# A nanobody against bacterial ribosomal protein bS16

An arginine on a strand of bS16, a protein of the bacterial small ribosomal subunit, gave this site its character: it met the starting nanobody through both a salt bridge and a hydrogen bond to the binder's backbone. All structures and binding outcomes here were computed, not measured.

Target sequence: MVIVRLARGGSKKRPFFNIHVCDSRTRRDGRFIERLGYYNPVAAGQATRLVVDLERLAFWQSNGAQLSDTVARLVKEFKAQPAAEAPAAE

Starting nanobody: QVQLVESGGGLVQAGGSLRLSCAVSGRTLGAKPKGWFRQAPGKEREFVATINWGGGETLYADSVKGRFTISRDTAKNMVFLQMNSLKIEDTALYYCAVNTFSTSLLDPDYGVYDYWGQGTQVTVSS

A model of the two together, with the target as the first chain:
Amino acid sequence: MVIVRLARGGSKKRPFFNIHVCDSRTRRDGRFIERLGYYNPVAAGQATRLVVDLERLAFWQSNGAQLSDTVARLVKEFKAQPAAEAPAAE
Amino acid sequence: QVQLVESGGGLVQAGGSLRLSCAVSGRTLGAKPKGWFRQAPGKEREFVATINWGGGETLYADSVKGRFTISRDTAKNMVFLQMNSLKIEDTALYYCAVNTFSTSLLDPDYGVYDYWGQGTQVTVSS
Repeated sequence: MVIVRLARGGSKKRPFFNIHVCDSRTRRDGRFIERLGYYNPVAAGQATRLVVDLERLAFWQSNGAQLSDTVARLVKEFKAQPAAEAPAAE
Repeated sequence: QVQLVESGGGLVQAGGSLRLSCAVSGRTLGAKPKGWFRQAPGKEREFVATINWGGGETLYADSVKGRFTISRDTAKNMVFLQMNSLKIEDTALYYCAVNTFSTSLLDPDYGVYDYWGQGTQVTVSS
């Protein structure tokens, strides 16, 4: 089963999370199929707090991927943001 | 495969200058933002500067503004850090890094960057 979940990155002193497409049957931490974005709960200044590649997310959801509860909440939050907050990835 | 190779480090007197270079192999990463980070022993990795590839926009840490300049050579897929007015506290291992997720975002958080070099040592003596 393919799921979209947070994976902790960064340092142990500072939380930082990647949004990963993963196979839920795999026990190995950190292994993922695709990075869809990231969430930096302590972002300050010029750091971006939340970004999600909605086009790739839609692709995975159309192929049966399930979102964790936390990712679903973050995706809803990202979709509620003004379109100009993060320039499109080019 | 993707490799980042830093060079140009060394020993320099306070007030002196050094120019770091980072060669990025793998043309599929050519249009991605690149940056410099540094780490002194016992400290967390610290943001220094980042540059995007399209417009050449830059972002600097407050501690290096006015002294350091990040630049790029898009044809050679290289990024540079010109360091002037060096201070003892600039002593650190300097890393080059690439953010593969975005083509335009300038983000000072090191967690954003996917690929890292092995680093080049800069030592500033009094």

Numbering runs sequentially along each chain, without an antibody scheme. That arginine, target Arg35, paired with binder Asp114, while target Arg14 paired with binder Asp109. CDR3 made nearly all the contacts. Each design carried edits to the parent, meaning the best binder so far.

## CDR3 and the target's arginines

Asp107→His with Asp114→Trp suggested poorer binding in the prediction. Binder Asp107 had hydrogen-bonded to target Tyr38 and the Thr48 backbone, and Asp114 had balanced target Arg35. The variant could not be placed reliably, so blaming the lost carboxylates is an inference.

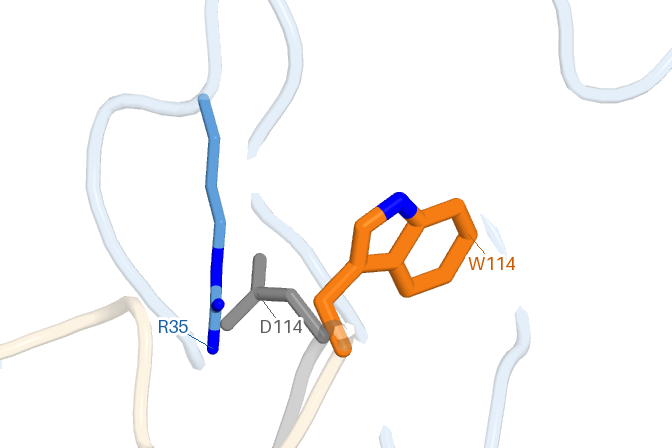
Asp114→Trp beside target Arg35, laid onto the parent's pose, with the old side chain gray, the new orange and target residues blue. Dashes in these pictures mark polar contacts in a single prediction; the text goes by what most predictions agree on, which may be fewer bonds.

Gly111→Leu with Val112→Ala was modelled as probably tighter than the parent. Glycine had only grazed target Phe16, whereas leucine lay against Gly10, Arg14 and Phe16, plausibly burying more nonpolar surface. Binder Ala112 gave up target Phe16 but kept its Tyr38 contact and backbone bond to Arg35. Binder Glu44 also gained a salt bridge to target Arg14. Both edits were carried forward.

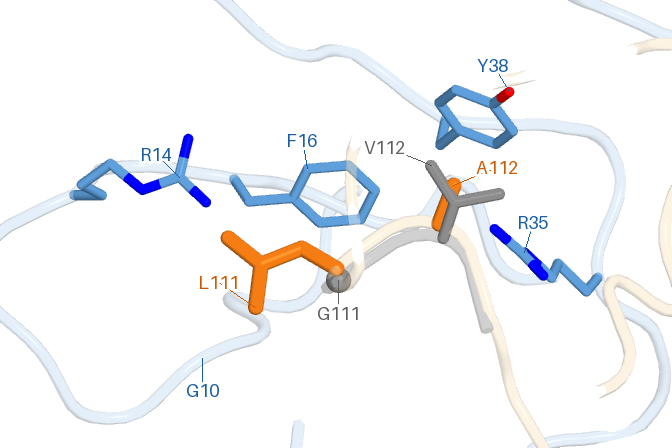
Gly111→Leu and Val112→Ala with target Gly10, Arg14, Phe16, Arg35 and Tyr38.

After Thr103→Tyr and Asp109→Gly, the nanobody was predicted to bind more loosely. Binder Thr103 had rested on target Ala88, and Asp109 had bonded to target Arg14 and Asn40. No dependable pose emerged, but glycine has no side chain to make those polar links.

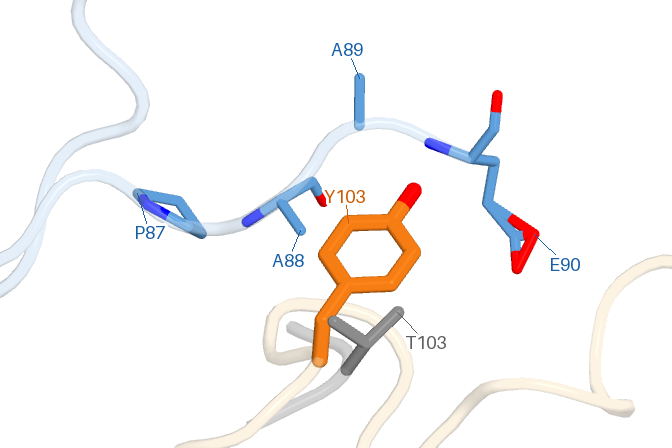
Thr103→Tyr on the parent's pose, near target Pro87 to Glu90.

Predicted engagement waned with Ser102→Asp and Pro108→Leu. Binder Ser102 had hardly reached target Ala88, while Pro108 sat against target Gln46 and Ala47. Losing proline may have loosened the loop, or the new acid may have suited its surroundings poorly; the pose was too uncertain to tell.

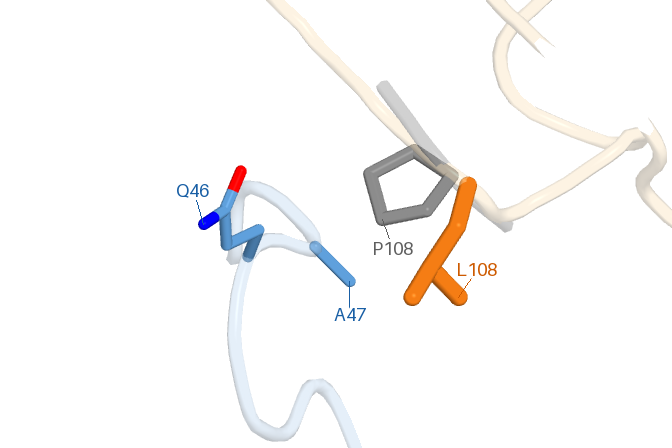
Pro108→Leu beside target Gln46 and Ala47.

## The rim, the strand surface and the polar contacts

Modelling Ala31→Gly with Ser104→Asn suggested unchanged binding, and the parent stayed. Binder Ala31, in CDR1, had merely brushed target Glu90, and Ser104 had no steady partner. Neither replacement found one, although binder Leu105 gained contact with target Thr48.

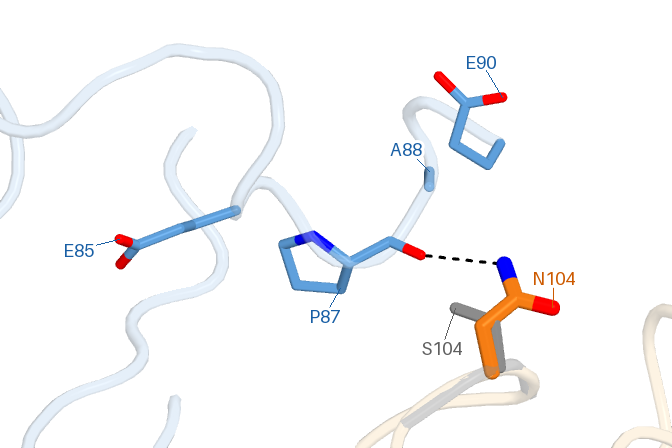
Ser104→Asn with target Glu85, Pro87, Ala88 and Glu90.

Phe101→Trp with Pro108→Ile came out as probably looser in the model. Binder Phe101 had covered target Leu36 to Tyr38, Val51 to Asp53, and Pro87. Without a trustworthy pose, I could not distinguish crowding by the indole from loss of the proline against target Gln46 and Ala47.

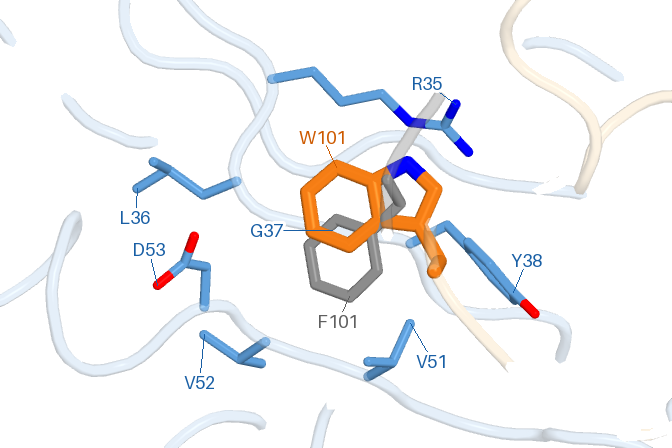
Phe101→Trp over target Arg35 to Tyr38 and Val51 to Asp53.

After Asp107→Asn and Asp114→Glu, the binder was expected to bind far more loosely. These edits look conservative, but one removed the charge facing target Tyr38 and Thr48, and the other lengthened the partner of target Arg35. The new contacts were unresolved, though at least one site seemed to need precise chemistry or reach.

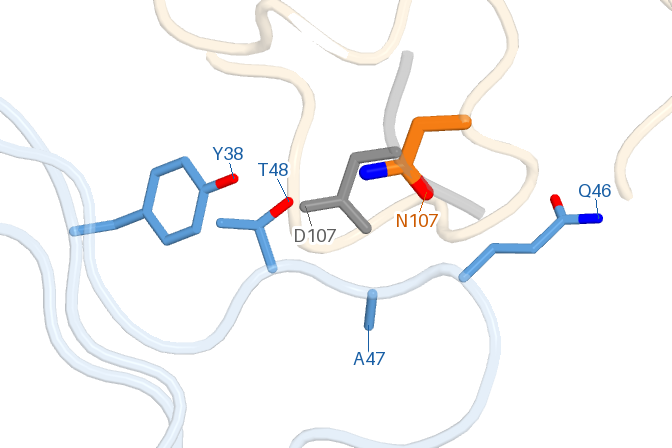
Asp107→Asn with target Tyr38, Gln46, Ala47 and Thr48.

Computed engagement persisted about unchanged with Phe101→Tyr and Asp109→Glu, and neither was kept. Tyrosine covered much the same strand surface. Glutamate preserved the salt bridge to target Arg14, trading the Asn40 hydrogen bond for contact with Phe16, while binder Leu111 slipped off target Arg14. Retaining a ring and a charge apparently sufficed.

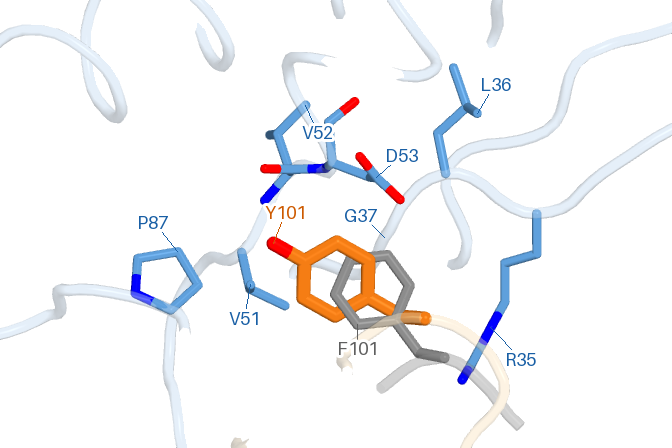
Phe101→Tyr with target Arg35 to Gly37, Val51 to Asp53, and Pro87.

The prediction for Phe101→Leu with Asp109→Pro suggested far poorer binding. No convincing arrangement was found. Leucine offered the target's strands less surface, while proline could not pair with target Arg14 and would also restrict the loop's backbone.

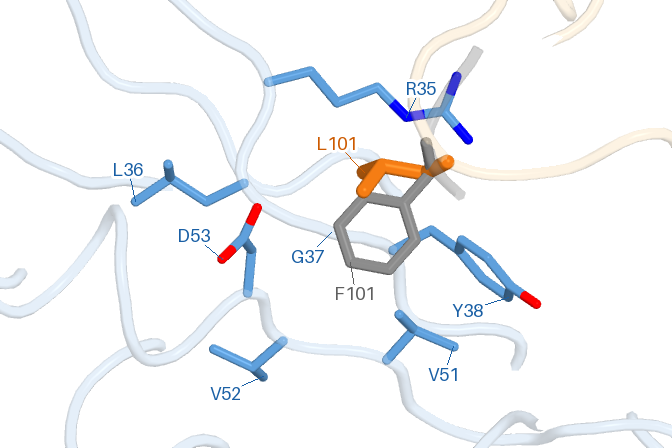
Phe101→Leu over target Arg35 to Tyr38 and Val51 to Asp53.

Asp109→Pro with Asp114→Ile was flagged by the model as probably far looser. Together they removed the acids that had paired with target Arg14 and Arg35. That was a plausible cause, although the variant's placement remained uncertain.

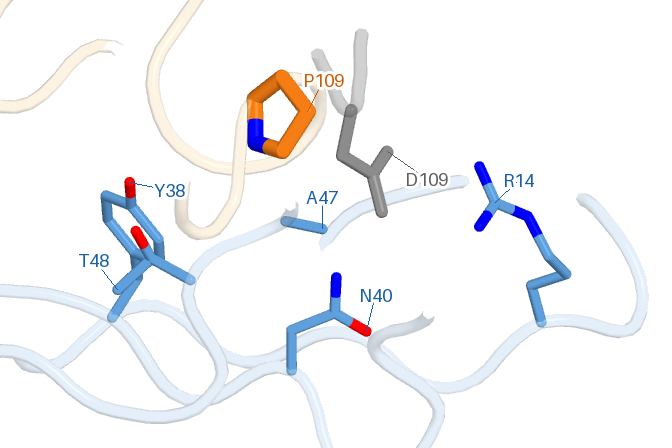
Asp109→Pro on the parent's pose, with target Arg14, Tyr38 and Asn40.

After Asp109→Asn and Leu111→Gly, predicted binding was weaker. Asparagine could not reproduce the salt bridge to target Arg14, and glycine removed the side chain covering target Gly10, Arg14 and Phe16. Either loss could have mattered, and there was no reliable pose to inspect.

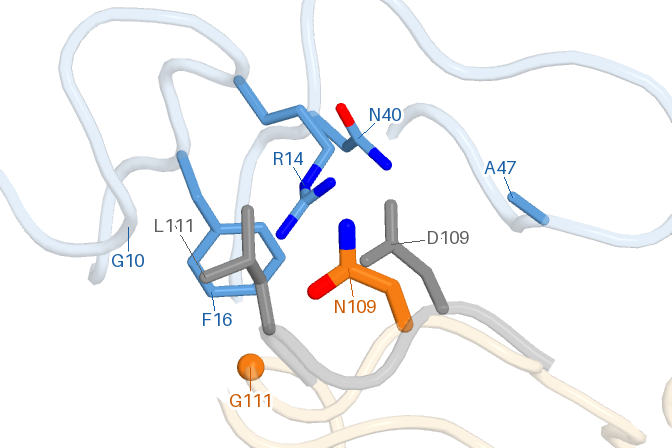
Asp109→Asn and Leu111→Gly near target Gly10, Arg14, Phe16 and Asn40.

## Around target Asp53 and the Gln46 loop

Modelled engagement intensified with Thr100→Ser and Ser102→Arg. Binder position 100 scarcely met target Arg35 either way. Where Ser102 had skimmed target Ala88, Arg102 made a backbone-to-backbone hydrogen bond with it and a salt bridge to target Asp53, apparently outweighing the like charge of nearby target Arg56. Binder Asn99 also gained a hydrogen bond to target Arg35, and binder Leu105 and Ala112 reached target Thr48 and Phe16, respectively. This design became the parent.

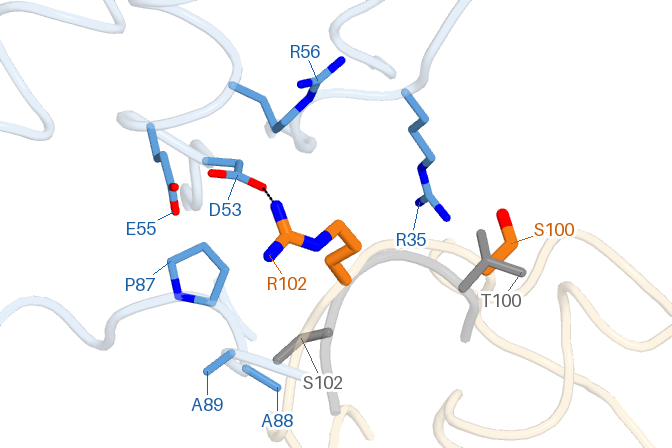
Thr100→Ser and Ser102→Arg with target Arg35, Asp53, Glu55, Arg56 and Ala88.

Modelling Ser100→Trp with Phe101→Tyr suggested poorer binding. Tryptophan, like serine, only grazed target Arg35. Tyrosine gained hydrogen bonds to the target backbone at Val52 and Asp53 but left Arg35 and Tyr38. Since Tyr101 had been tolerated earlier, the tryptophan or the changed parent may have been responsible.

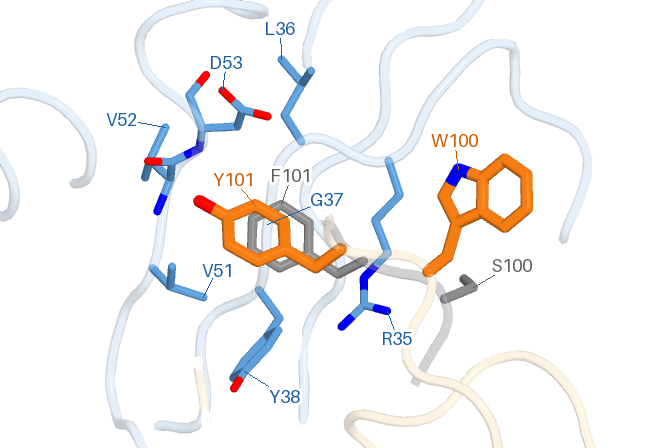
Ser100→Trp and Phe101→Tyr beside target Arg35 to Tyr38 and Val51 to Asp53.

Leu59→Ala with Leu105→Arg was computed to be probably looser than the parent. Binder Ala59, in CDR2, lost leucine's contact with target Gln46. Binder Leu105 had touched target Thr48, Val51 and Glu85; arginine kept Thr48 and bonded to the Gly45 and Gln46 backbone. Binder Asn99 switched from target Arg35 to Tyr38, and binder Leu111 left target Arg14. The new hydrogen bonds seemingly did not repay the lost packing.

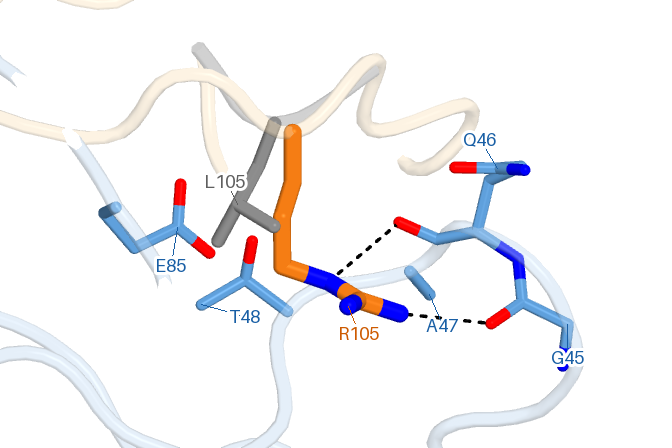
Leu105→Arg near target Gly45 to Thr48 and Glu85, with the parent laid onto the new pose.

## The target's strands and Phe16 patch

After Phe101→Gly and Ala112→Glu, the nanobody was predicted to bind far more loosely. Glycine removed the side chain covering the target's strands, and glutamate put a charge where alanine had met target Phe16 and Tyr38. Both were plausible penalties, though the complex could not be modelled with confidence.

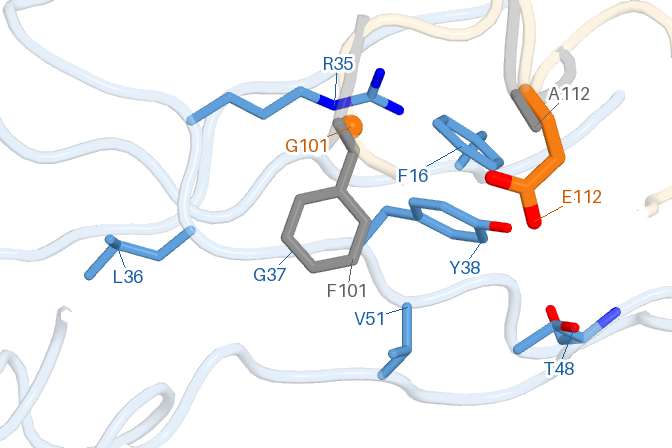
Phe101→Gly and Ala112→Glu on the parent's pose, with target Phe16, Arg35 to Tyr38, and Val51.

With Gly54→Asn and Phe101→Val, predicted engagement intensified greatly. Binder Asn54 reached target Glu90, where glycine had made no lasting contact. Valine still covered target Arg35 to Tyr38 and Val51 but released Asp53, against which binder Arg102 now packed. Binder Asp107 and Asp114 gained packing on target Thr48 and Arg35, while binder Leu105 and Ala112 left target Thr48 and Phe16. The compact valine may have let CDR3 settle, but neither edit was tested alone. Both were carried forward.

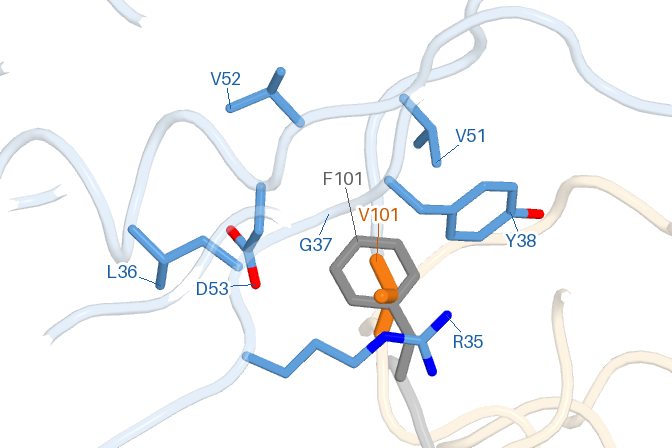
Phe101→Val over target Arg35 to Tyr38 and Val51 to Asp53.

The prediction for Asn99→Glu with Leu111→Tyr suggested far poorer binding. Binder position 99 moved its hydrogen bond from target Arg35 to Tyr38, while tyrosine touched the same target residues as leucine had. The contacts did not explain so large a drop.

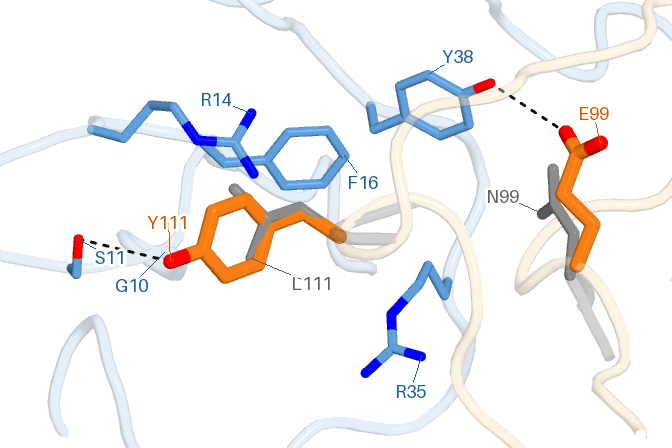
Asn99→Glu and Leu111→Tyr with target Gly10, Arg14, Phe16, Arg35 and Tyr38.

Val101→Trp with Asp109→Tyr was modelled as probably far looser. Tryptophan met the same strand residues as valine, and tyrosine lay against target Arg14, Phe16 and Asn40 without aspartate's polar bonds. The pose shifted, and binder Arg102 exchanged its salt bridges to target Asp53 and Glu55 for one to Glu85. Added bulk and lost charge may both have displaced the loop.

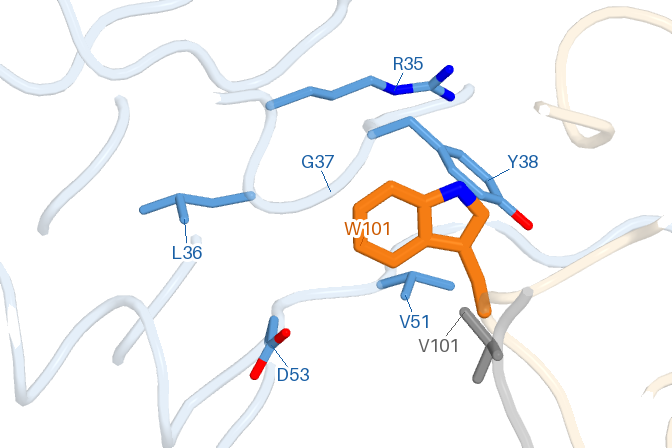
Val101→Trp near target Arg35 to Tyr38, Val51 and Asp53, with the parent laid onto the new pose.

After Leu111→Thr and Ala112→Ile, expected binding was far weaker. Threonine kept target Phe16 but lost Gly10 and Arg14, while isoleucine added target Phe16 to alanine's contacts. Binder Val101 and Leu105 both left target Val51, suggesting that moving bulk from 111 to 112 disturbed the rest of CDR3.

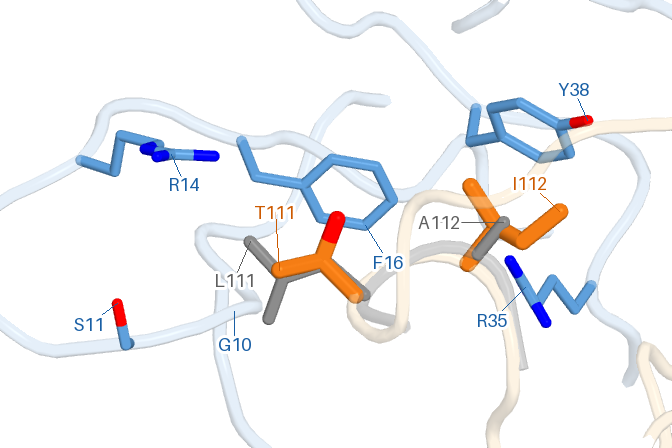
Leu111→Thr and Ala112→Ile with target Gly10, Arg14, Phe16, Arg35 and Tyr38.

## The whole interface

The best design combined Gly54→Asn, Thr100→Ser, Phe101→Val, Ser102→Arg, Gly111→Leu and Val112→Ala. It was predicted to bind far better than the starting nanobody, with a confidently modelled interface.

Final sequence: QVQLVESGGGLVQAGGSLRLSCAVSGRTLGAKPKGWFRQAPGKEREFVATINWNGGETLYADSVKGRFTISRDTAKNMVFLQMNSLKIEDTALYYCAVNSVRTSLLDPDYLAYDYWGQGTQVTVSS

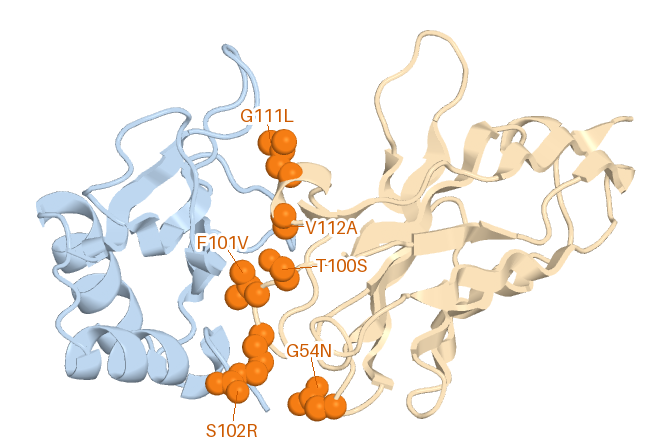
The final complex, with the target pale blue, the binder pale orange and side chains that differ from the start as orange spheres.

The predictions favored a CDR3 that matched the target's polar groups: binder Asp107 at target Tyr38 and Thr48, an acid at 109 for target Arg14, Asp114 for target Arg35, and Arg102 for target Asp53 and Glu55. Between these, they favored modest nonpolar side chains, with binder Val101 on the strands and Leu111 on the target's Phe16 patch beside a small Ala112. Binder Asn54, Leu59, Asn99, Leu105 and Pro108 completed the interface.

Designs fared worse in prediction when they neutralized those acids, replaced binder Pro108, put tryptophan or glycine at 101, or exchanged the contacting leucines for smaller or polar residues. Because the edits came in pairs, each preference for a single position remains an inference.